# Mutating a minibinder against late promoter transcription accessory protein

The target is late promoter transcription accessory protein.

Target sequence: MRYQDVVIERLRQGLASVDHGIAQTFVDECSSPASSLYEFSDRVNRHFAGLLQTCGVKPQPRDFEVPEDNDAIPYWIEDLENRVHPVLKSTRGKKDGTESTAA

Starting minibinder sequence: SEEEEKEKKREKYEWYLEGYEEYYNAKEDDEDNLSDFDYELHKLMLLSFIHAIEKYLKVVDPNSEEAKELKKTKEEVEKRVEELKERRRRQ

The two are predicted to dock like this:
Amino acid sequence: MRYQDVVIERLRQGLASVDHGIAQTFVDECSSPASSLYEFSDRVNRHFAGLLQTCGVKPQPRDFEVPEDNDAIPYWIEDLENRVHPVLKSTRGKKDGTESTAA
Amino acid sequence: SEEEEKEKKREKYEWYLEGYEEYYNAKEDDEDNLSDFDYELHKLMLLSFIHAIEKYLKVVDPNSEEAKELKKTKEEVEKRVEELKERRRRQ
Repeated sequence: MRYQDVVIERLRQGLASVDHGIAQTFVDECSSPASSLYEFSDRVNRHFAGLLQTCGVKPQPRDFEVPEDNDAIPYWIEDLENRVHPVLKSTRGKKDGTESTAA
Repeated sequence: SEEEEKEKKREKYEWYLEGYEEYYNAKEDDEDNLSDFDYELHKLMLLSFIHAIEKYLKVVDPNSEEAKELKKTKEEVEKRVEELKERRRRQ
């Protein structure tokens, strides 16, 4: 398994906790071989920005930058998930009808 | 409730931690022959594990055995990252 496949799988698992179809689409669109971190991260970042747009949230121009300092790179995955997952969960919960919140 | 929110945060951070720990324990690739891209991704995963440990330590009892074991693991992973970077520089 390629290292990019490991990172893709980590991101897929996060998305699958929200919606399995969203997770599968991410894999289908972002698994093509990349040759650099910048190519790979740009592809992933654009996909996640697109997810915000499907929820009616306007992505900002510099959402999800990968730091040039390699020691700061781990914040990239966390930042993607912290910014996108709550929006996806909120949007899906609202579509499910409100009275199911009797509990 | 404050207790329910704290437990949800702890569970969230534990879930993040489990994924990176699984990567760390699976190892087995030849770290000295990675492409530049694979090296950056491998390092990303190790550094993300360190970061996940740090986040989890903020929400557990600092005197617990769990916290003590995680601090040791964090030090181990930090050492591995430094060794990886040193070997890479000499290539």

All structures and binding outcomes described here are computational predictions, and none has been measured.

## Candidate 1: E40Q

The mutation E40Q, in the binder's second helix, is predicted to destabilize the complex severely. In the starting design, which serves as the parent sequence, Glu40 rests against target Leu37 and forms a hydrogen bond with target Asn70. Glutamine has nearly the same shape but no charge, and the mutant cannot be placed reliably on the target. A weakened bond to Asn70 may contribute in this background. The mutation is discarded.

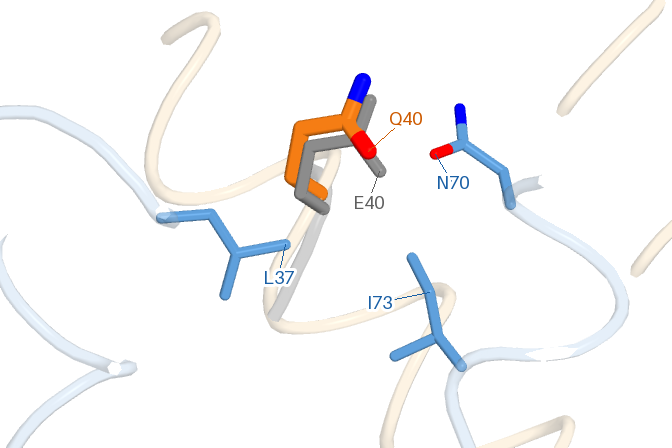
E40Q is overlaid on the parent pose near target Leu37, Asn70 and Ile73, with the old side chain in gray, the new one in orange and target residues in blue. Throughout, dashed lines are the polar contacts of just the one model drawn; some don't hold up in repeat predictions, and the text doesn't count them.

## Candidate 2: F37S

With F37S, the binder ranks far lower than the parent sequence. Phe37, on its second helix, nestles among target Gln4, Leu37, Phe40 and the loop from Ala34 to Ser36. Serine is small and polar and probably leaves most of that pocket empty. No dependable binding mode emerges, and phenylalanine stays.

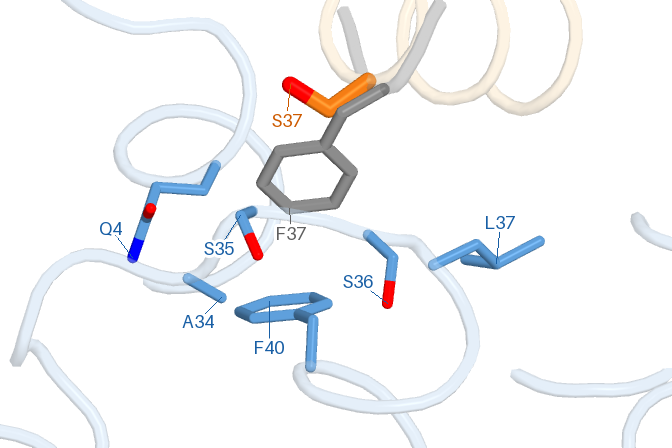
F37S is superimposed on the parent pose among target Gln4, Ala34 to Leu37, and Phe40.

## Candidate 3: K43T and M45K

The predicted effect of combining K43T and M45K in the second helix is strongly negative. Binder Lys43 originally touches target Asn70, while binder Met45 covers target Val6 and Val7. The mutant has no well-defined position and is dropped. Placing a charge against valines is a plausible cost, but the shorter, branched threonine, which favors helices less than lysine does, could also be responsible.

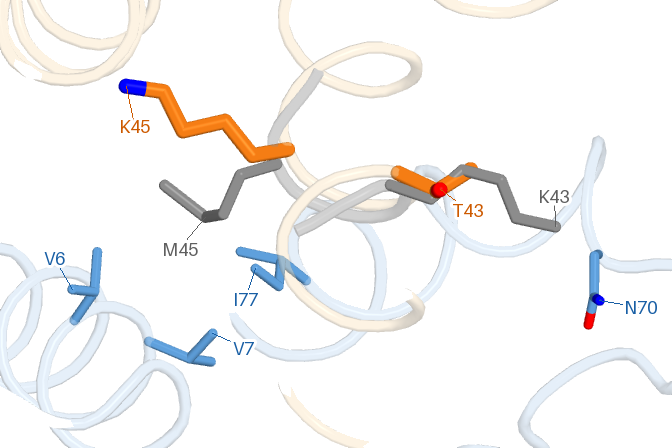
K43T and M45K appear on the parent pose with target Val6, Val7, Asn70 and Ile77.

## Candidate 4: W15F

W15F, in the first helix, is predicted to stabilize the complex. Binder Trp15 lies against target Gln13 and Gly14, whereas Phe15 meets only Gln13. Elsewhere, binder Lys43 loses its contact with target Asn70. The smaller ring may sit more comfortably against the target helix, although lost contacts do not themselves explain a gain. This candidate becomes the parent sequence.

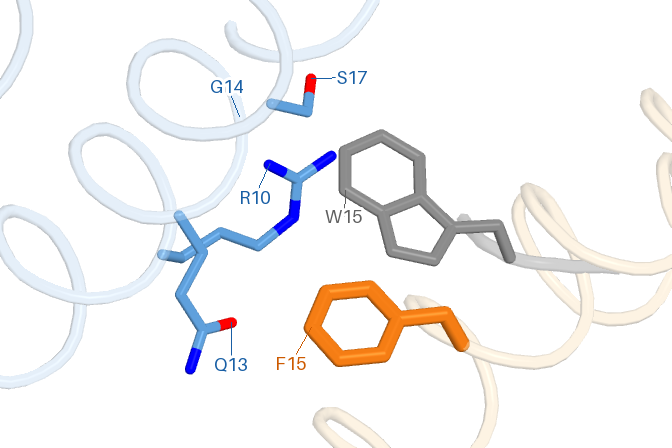
W15F is shown beside target Arg10, Gln13, Gly14 and Ser17.

## Candidate 5: E40Q and L47S

Together, E40Q and L47S are predicted to be highly damaging. In the current parent sequence, binder Glu40 touches only target Leu37, and binder Leu47, farther along the second helix, leans on target Pro74. Serine would give up much of that nonpolar contact, but the mutant's placement is uncertain and this pair alone cannot apportion the loss. Neither mutation is kept.

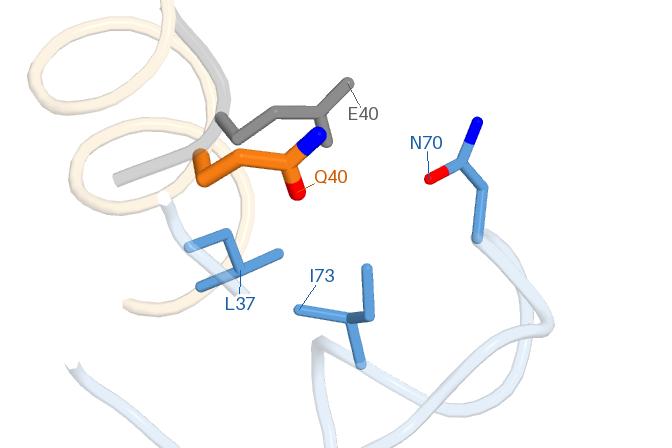
The E40Q mutation of this pair is mapped onto the parent pose near target Leu37, Asn70 and Ile73.

## Candidate 6: K27A

The loop mutation K27A ranks lower than the parent sequence. Neither lysine nor alanine at this binder position makes a lasting contact with the target, yet the binder shifts. Its Tyr16 and Tyr20 leave target Arg10, its Leu44 leaves target Ile73, and Tyr16 meets target Glu81 instead. The loop may therefore help to position the helices indirectly. Lys27 is retained.

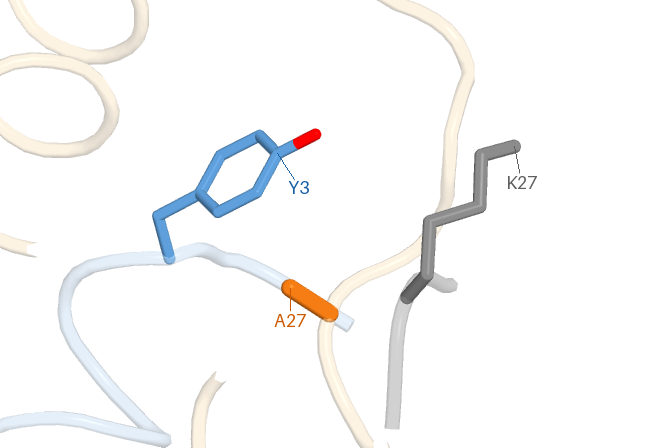
K27A is shown with target Tyr3, with the parent binder superimposed on the new pose.

## Candidate 7: Y23M

Introducing Y23M into the first helix is predicted to destabilize the complex greatly. Binder Tyr23 sits against target Val6, and with methionine there the model finds no convincing arrangement. A flexible chain probably substitutes poorly for a broad, rigid ring, even though both can cover nonpolar surface. The parent sequence stands.

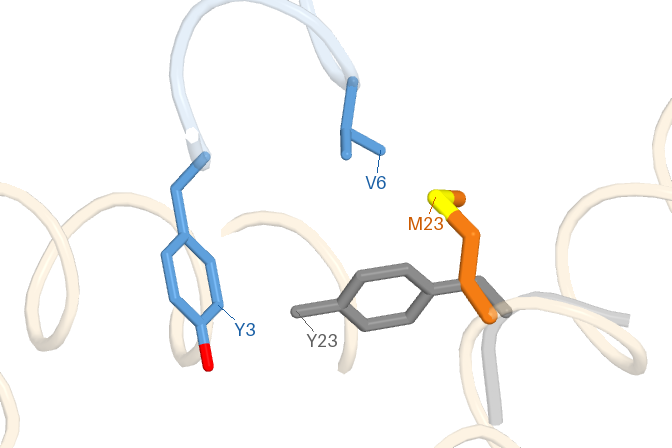
Y23M is overlaid on the parent pose next to target Tyr3 and Val6.

## Candidate 8: K8E and L47S

The candidate carrying K8E and L47S ranks far lower and is set aside. Binder Lys8, in the first helix, has no persistent target partner, whereas binder Leu47 contacts target Pro74. The mutant lacks a reliable bound structure. Loss of the leucine is the more obvious suspect, although a charge reversal can act at a distance.

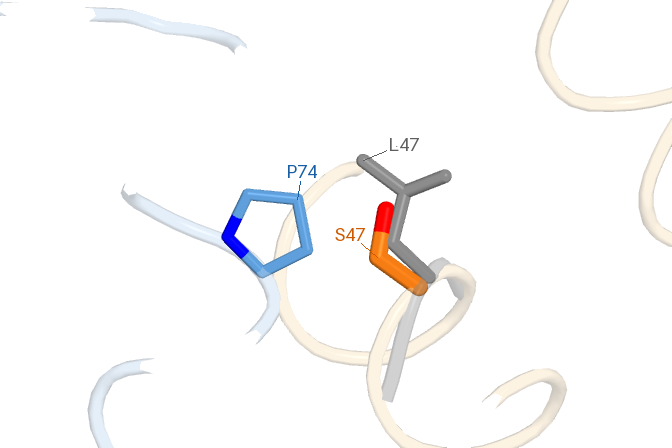
The L47S mutation of this pair appears on the parent pose beside target Pro74.

## Candidate 9: L47S

On its own, L47S has a strongly negative predicted effect. Once serine replaces the leucine that meets target Pro74, the binder again has no trustworthy placement. A proline ring offers a hydrocarbon surface, which presumably suits leucine much better than a short hydroxyl side chain. L47S is thus sufficient to account for the losses in candidates 5 and 8, though this does not show that its partners are harmless. Leu47 stays.

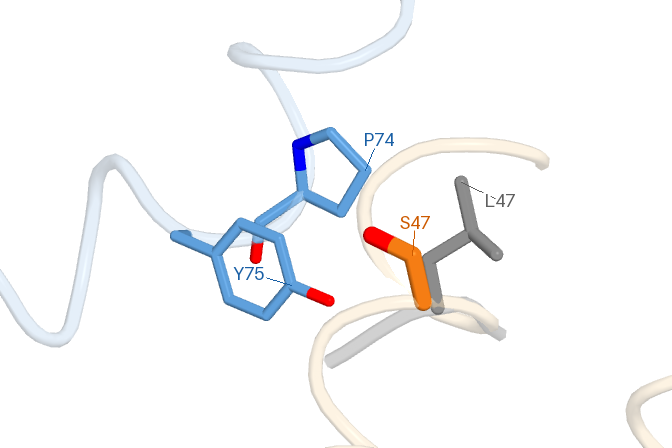
L47S is superimposed on the parent pose near target Pro74 and Tyr75.

## Candidate 10: E40Q and K58E

Pairing E40Q with K58E, both in the second helix, is predicted to be advantageous. Binder Gln40 touches target Leu37 just as glutamate does, and binder position 58 has no steady target contact before or after. A new hydrogen bond appears elsewhere, between binder Tyr13 and target Glu78. Both mutations join W15F in the parent sequence.

The contrast with candidate 1 shows how much background matters. Here Glu40 already lacks its bond to target Asn70, so replacing it may cost less. K58E also more than restores the negative charge that E40Q removes. These are inferences, and because neither mutation is tested alone in this background, the gain belongs to the pair.

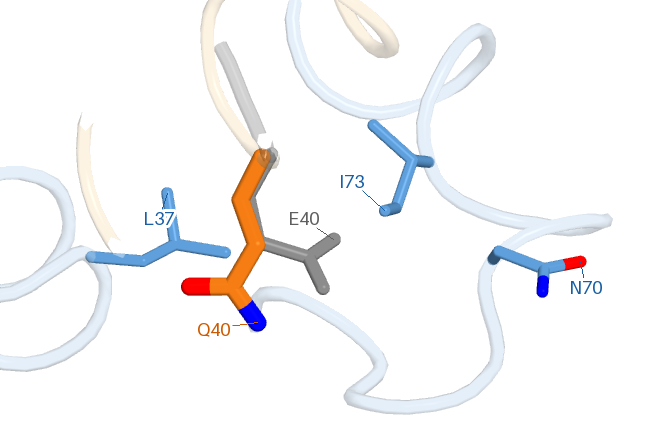
E40Q is shown with target Leu37, Asn70 and Ile73.

## Candidate 11: F37Q

F37Q is predicted to be very damaging. Binder Phe37 still occupies the pocket bounded by target Gln4, Ala34 to Leu37, and Phe40, while the glutamine mutant cannot be positioned with confidence. Glutamine is longer than serine but is polar and flexible, so extra reach apparently cannot replace a flat hydrophobic ring. The mutation is rejected.

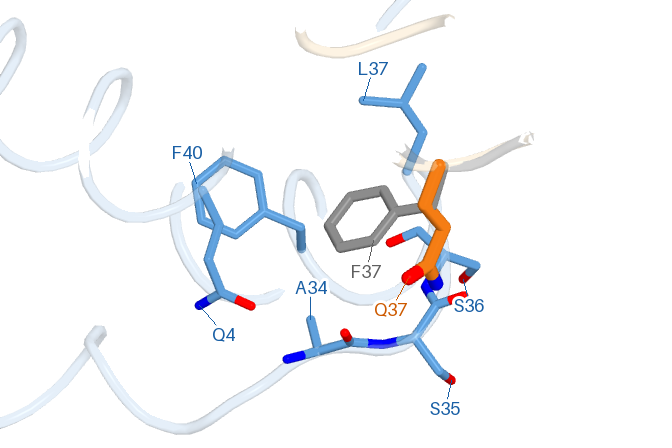
F37Q is mapped onto the parent pose amid target Gln4, Ala34 to Leu37, and Phe40.

## Candidate 12: Q40N and K79E

With Q40N and K79E, the design ranks far below the parent sequence. Binder Gln40 contacts target Leu37, and asparagine, one methylene shorter, may fall short of it and support the helix less well. Binder Lys79, in the third helix, has no regular target contact, but reversing its charge could also matter. No clear bound structure is available to settle the cause, and both mutations are dropped.

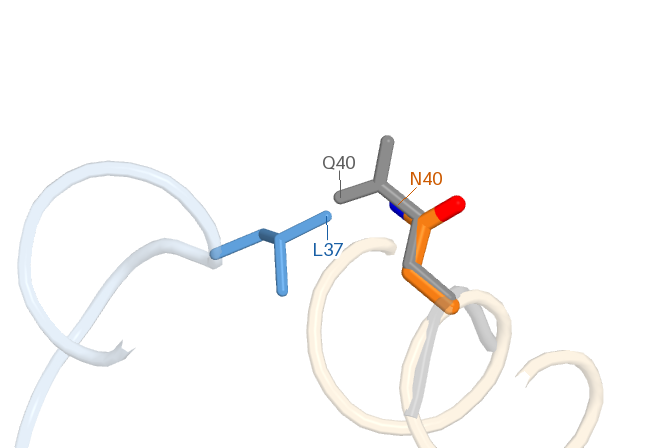
Q40N appears on the parent pose beside target Leu37.

## Candidate 13: Y23I and F37H

The combination of Y23I and F37H is predicted to destabilize the complex sharply. In this parent sequence, binder Tyr23 lies against target Tyr3 and Val6, and binder Phe37 fills its pocket beside target Phe40. Isoleucine removes the first ring, and histidine makes the second smaller and more polar. Either could explain the poorly defined complex, and neither is adopted.

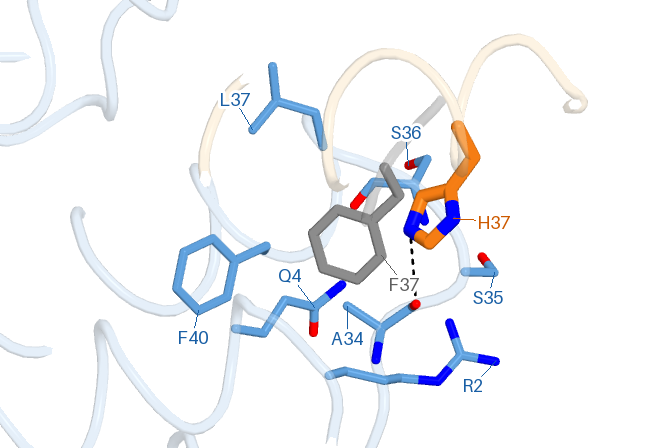
F37H is shown among target Arg2, Gln4, Ala34 to Leu37, and Phe40.

## Candidate 14: L34V and F37L

For L34V with F37L, the predicted effect is large and negative. Leu34, in a binder loop, touches target Tyr3, while binder Phe37 engages the neighboring target Gln4 and the rest of its pocket. Both replacements are hydrophobic but smaller, and the binding geometry becomes uncertain. Nonpolar character alone seems insufficient at one or both sites. The parent sequence is unchanged.

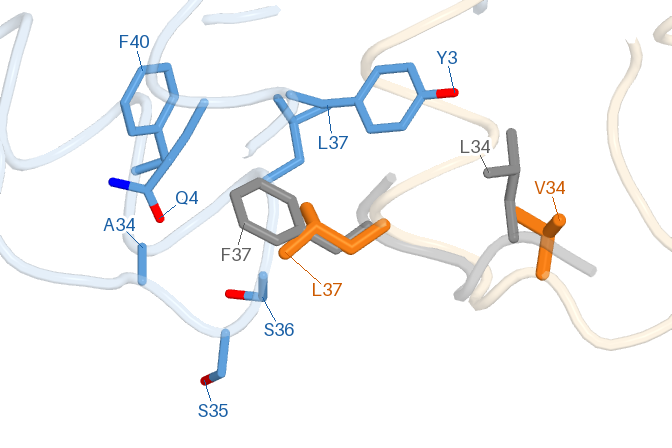
L34V and F37L are overlaid on the parent pose with target Tyr3, Gln4, Ala34 to Leu37, and Phe40.

## Candidate 15: L44E and K85Q

A binder bearing L44E and K85Q ranks much lower. Its Leu44, on the second helix, sits among target Val7, Ile73 and Trp76. Its Lys85, on the third, forms a salt bridge with target Asp71 in the starting design but has no stable partner in the current parent sequence. Burying a carboxylate in a hydrophobic patch is the likelier cost, though it is not isolated. The mutant has no reliable placement and is discarded.

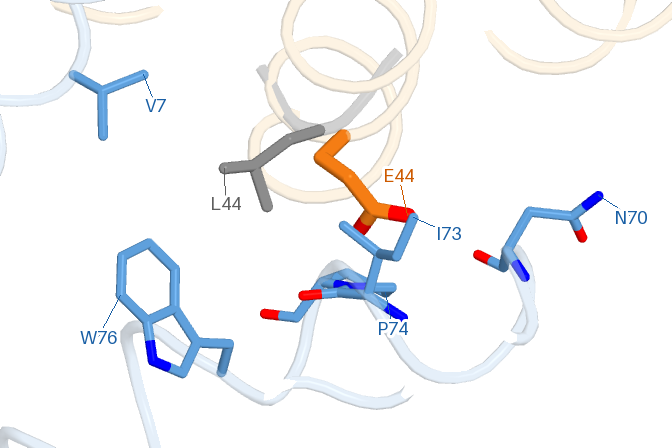
L44E is superimposed on the parent pose near target Val7, Asn70, Ile73, Pro74 and Trp76.

## Candidate 16: Y23I and F37Q

Y23I together with F37Q is predicted to be severely damaging. The binder loses the ring that meets target Tyr3 and Val6 as well as the ring beside target Leu37 and Phe40, and no credible complex results. Since F37Q alone already ranks far lower, this outcome says little about isoleucine. Neither mutation is carried forward.

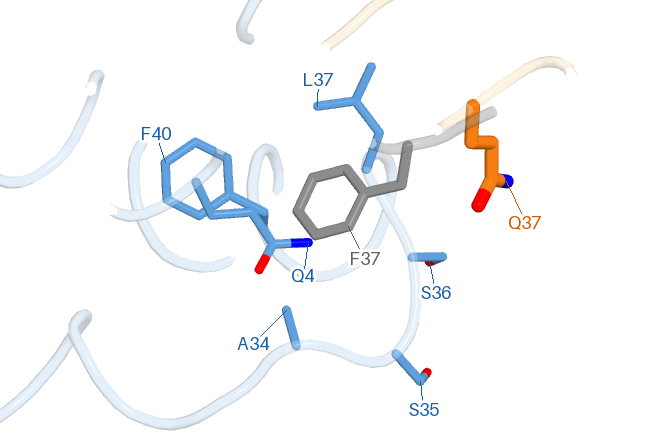
F37Q is shown with target Gln4, Ala34 to Leu37, and Phe40.

## Candidate 17: Y16F and F37W

The aromatic exchanges Y16F and F37W have a strongly negative predicted effect. Binder Tyr16, in the first helix, lies along target Arg10, Gln13 and Gly14, where its hydroxyl may suit the polar surroundings. Tryptophan may be too bulky for the pocket that holds binder Phe37. With the mutant's orientation unresolved, these explanations cannot be separated, and the parent sequence is kept.

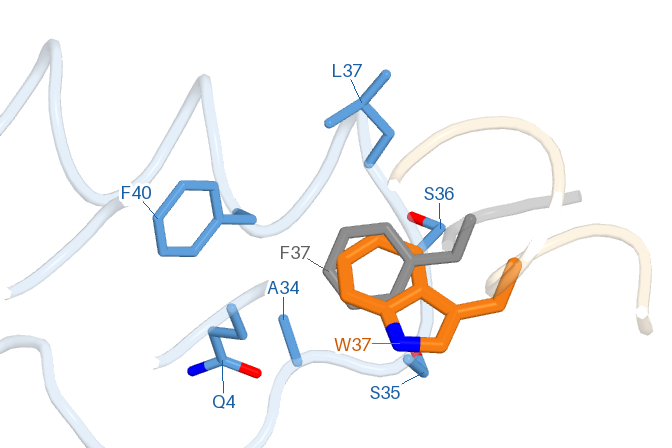
F37W is drawn among target Gln4, Ala34 to Leu37, and Phe40.

## Candidate 18: D38L

D38L, in the second helix, ranks far lower than the parent sequence. Binder Asp38 touches target Tyr3. Leucine might seem a good neighbor for an aromatic ring, yet it yields no dependable binding mode. The contact alone does not explain this, although aspartate's charge or compact size may matter. Asp38 remains.

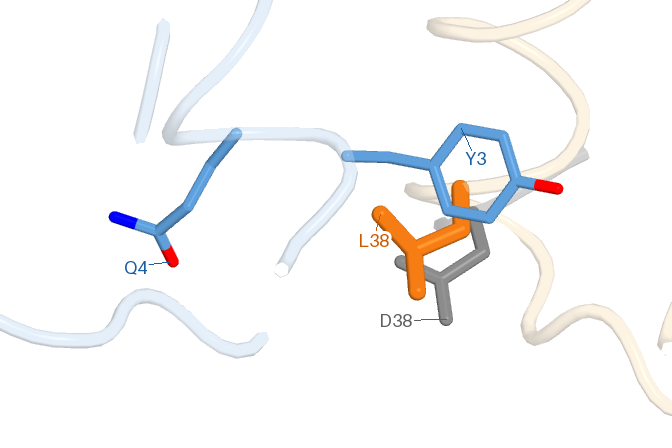
D38L is mapped onto the parent pose beside target Tyr3 and Gln4.

## The resulting design: W15F, E40Q and K58E

Candidate 10 is the best design overall. It ranks far higher than the starting minibinder, and its interface is predicted with confidence.

Final sequence: SEEEEKEKKREKYEFYLEGYEEYYNAKEDDEDNLSDFDYQLHKLMLLSFIHAIEKYLEVVDPNSEEAKELKKTKEEVEKRVEELKERRRRQ

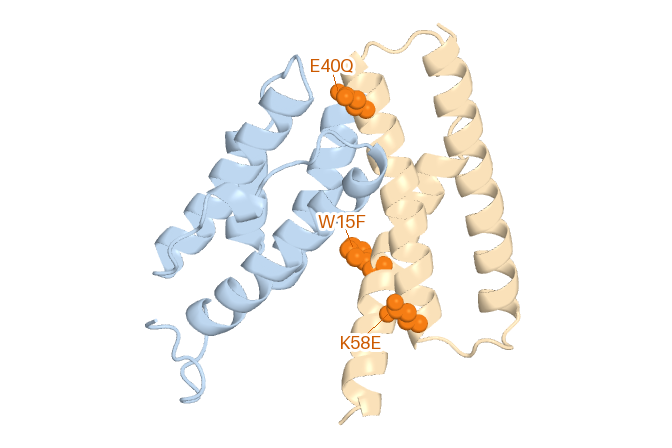
The whole final complex shows the target in pale blue, the binder in pale orange, and the side chains changed by W15F, E40Q and K58E as orange spheres.

## What this target wants from a binder

The predictions favor a hydrophobic face on the binder's second helix. Phe37 fills the pocket beside target Leu37 and Phe40, and Leu47 covers target Pro74, with single mutations supporting both choices. Between them, binder Leu41, Leu44 and Met45 gather around target Val7, although their importance rests on modelled contacts and, for the last two, paired mutations.

On the first helix, the favored side chains are aromatic: Tyr23 against target Tyr3 and Val6, Tyr16 and Tyr20 along target Arg10, and phenylalanine in preference to tryptophan at position 15. Polar residues complete the modelled interface, with binder Asp38 beside target Tyr3, and binder Tyr13 and His51 hydrogen bonding to target Glu78. Binder Gln40 is supported only in combination with Glu58 and Phe15.

The predictions argue against replacing binder Phe37, trading Tyr23 for a flexible chain, shrinking Leu47 to serine or turning Asp38 into leucine. Less directly, they disfavor charges at binder positions 44 and 45. They also favor keeping Lys27 in the binder's loop, even though it makes no lasting contact with the target.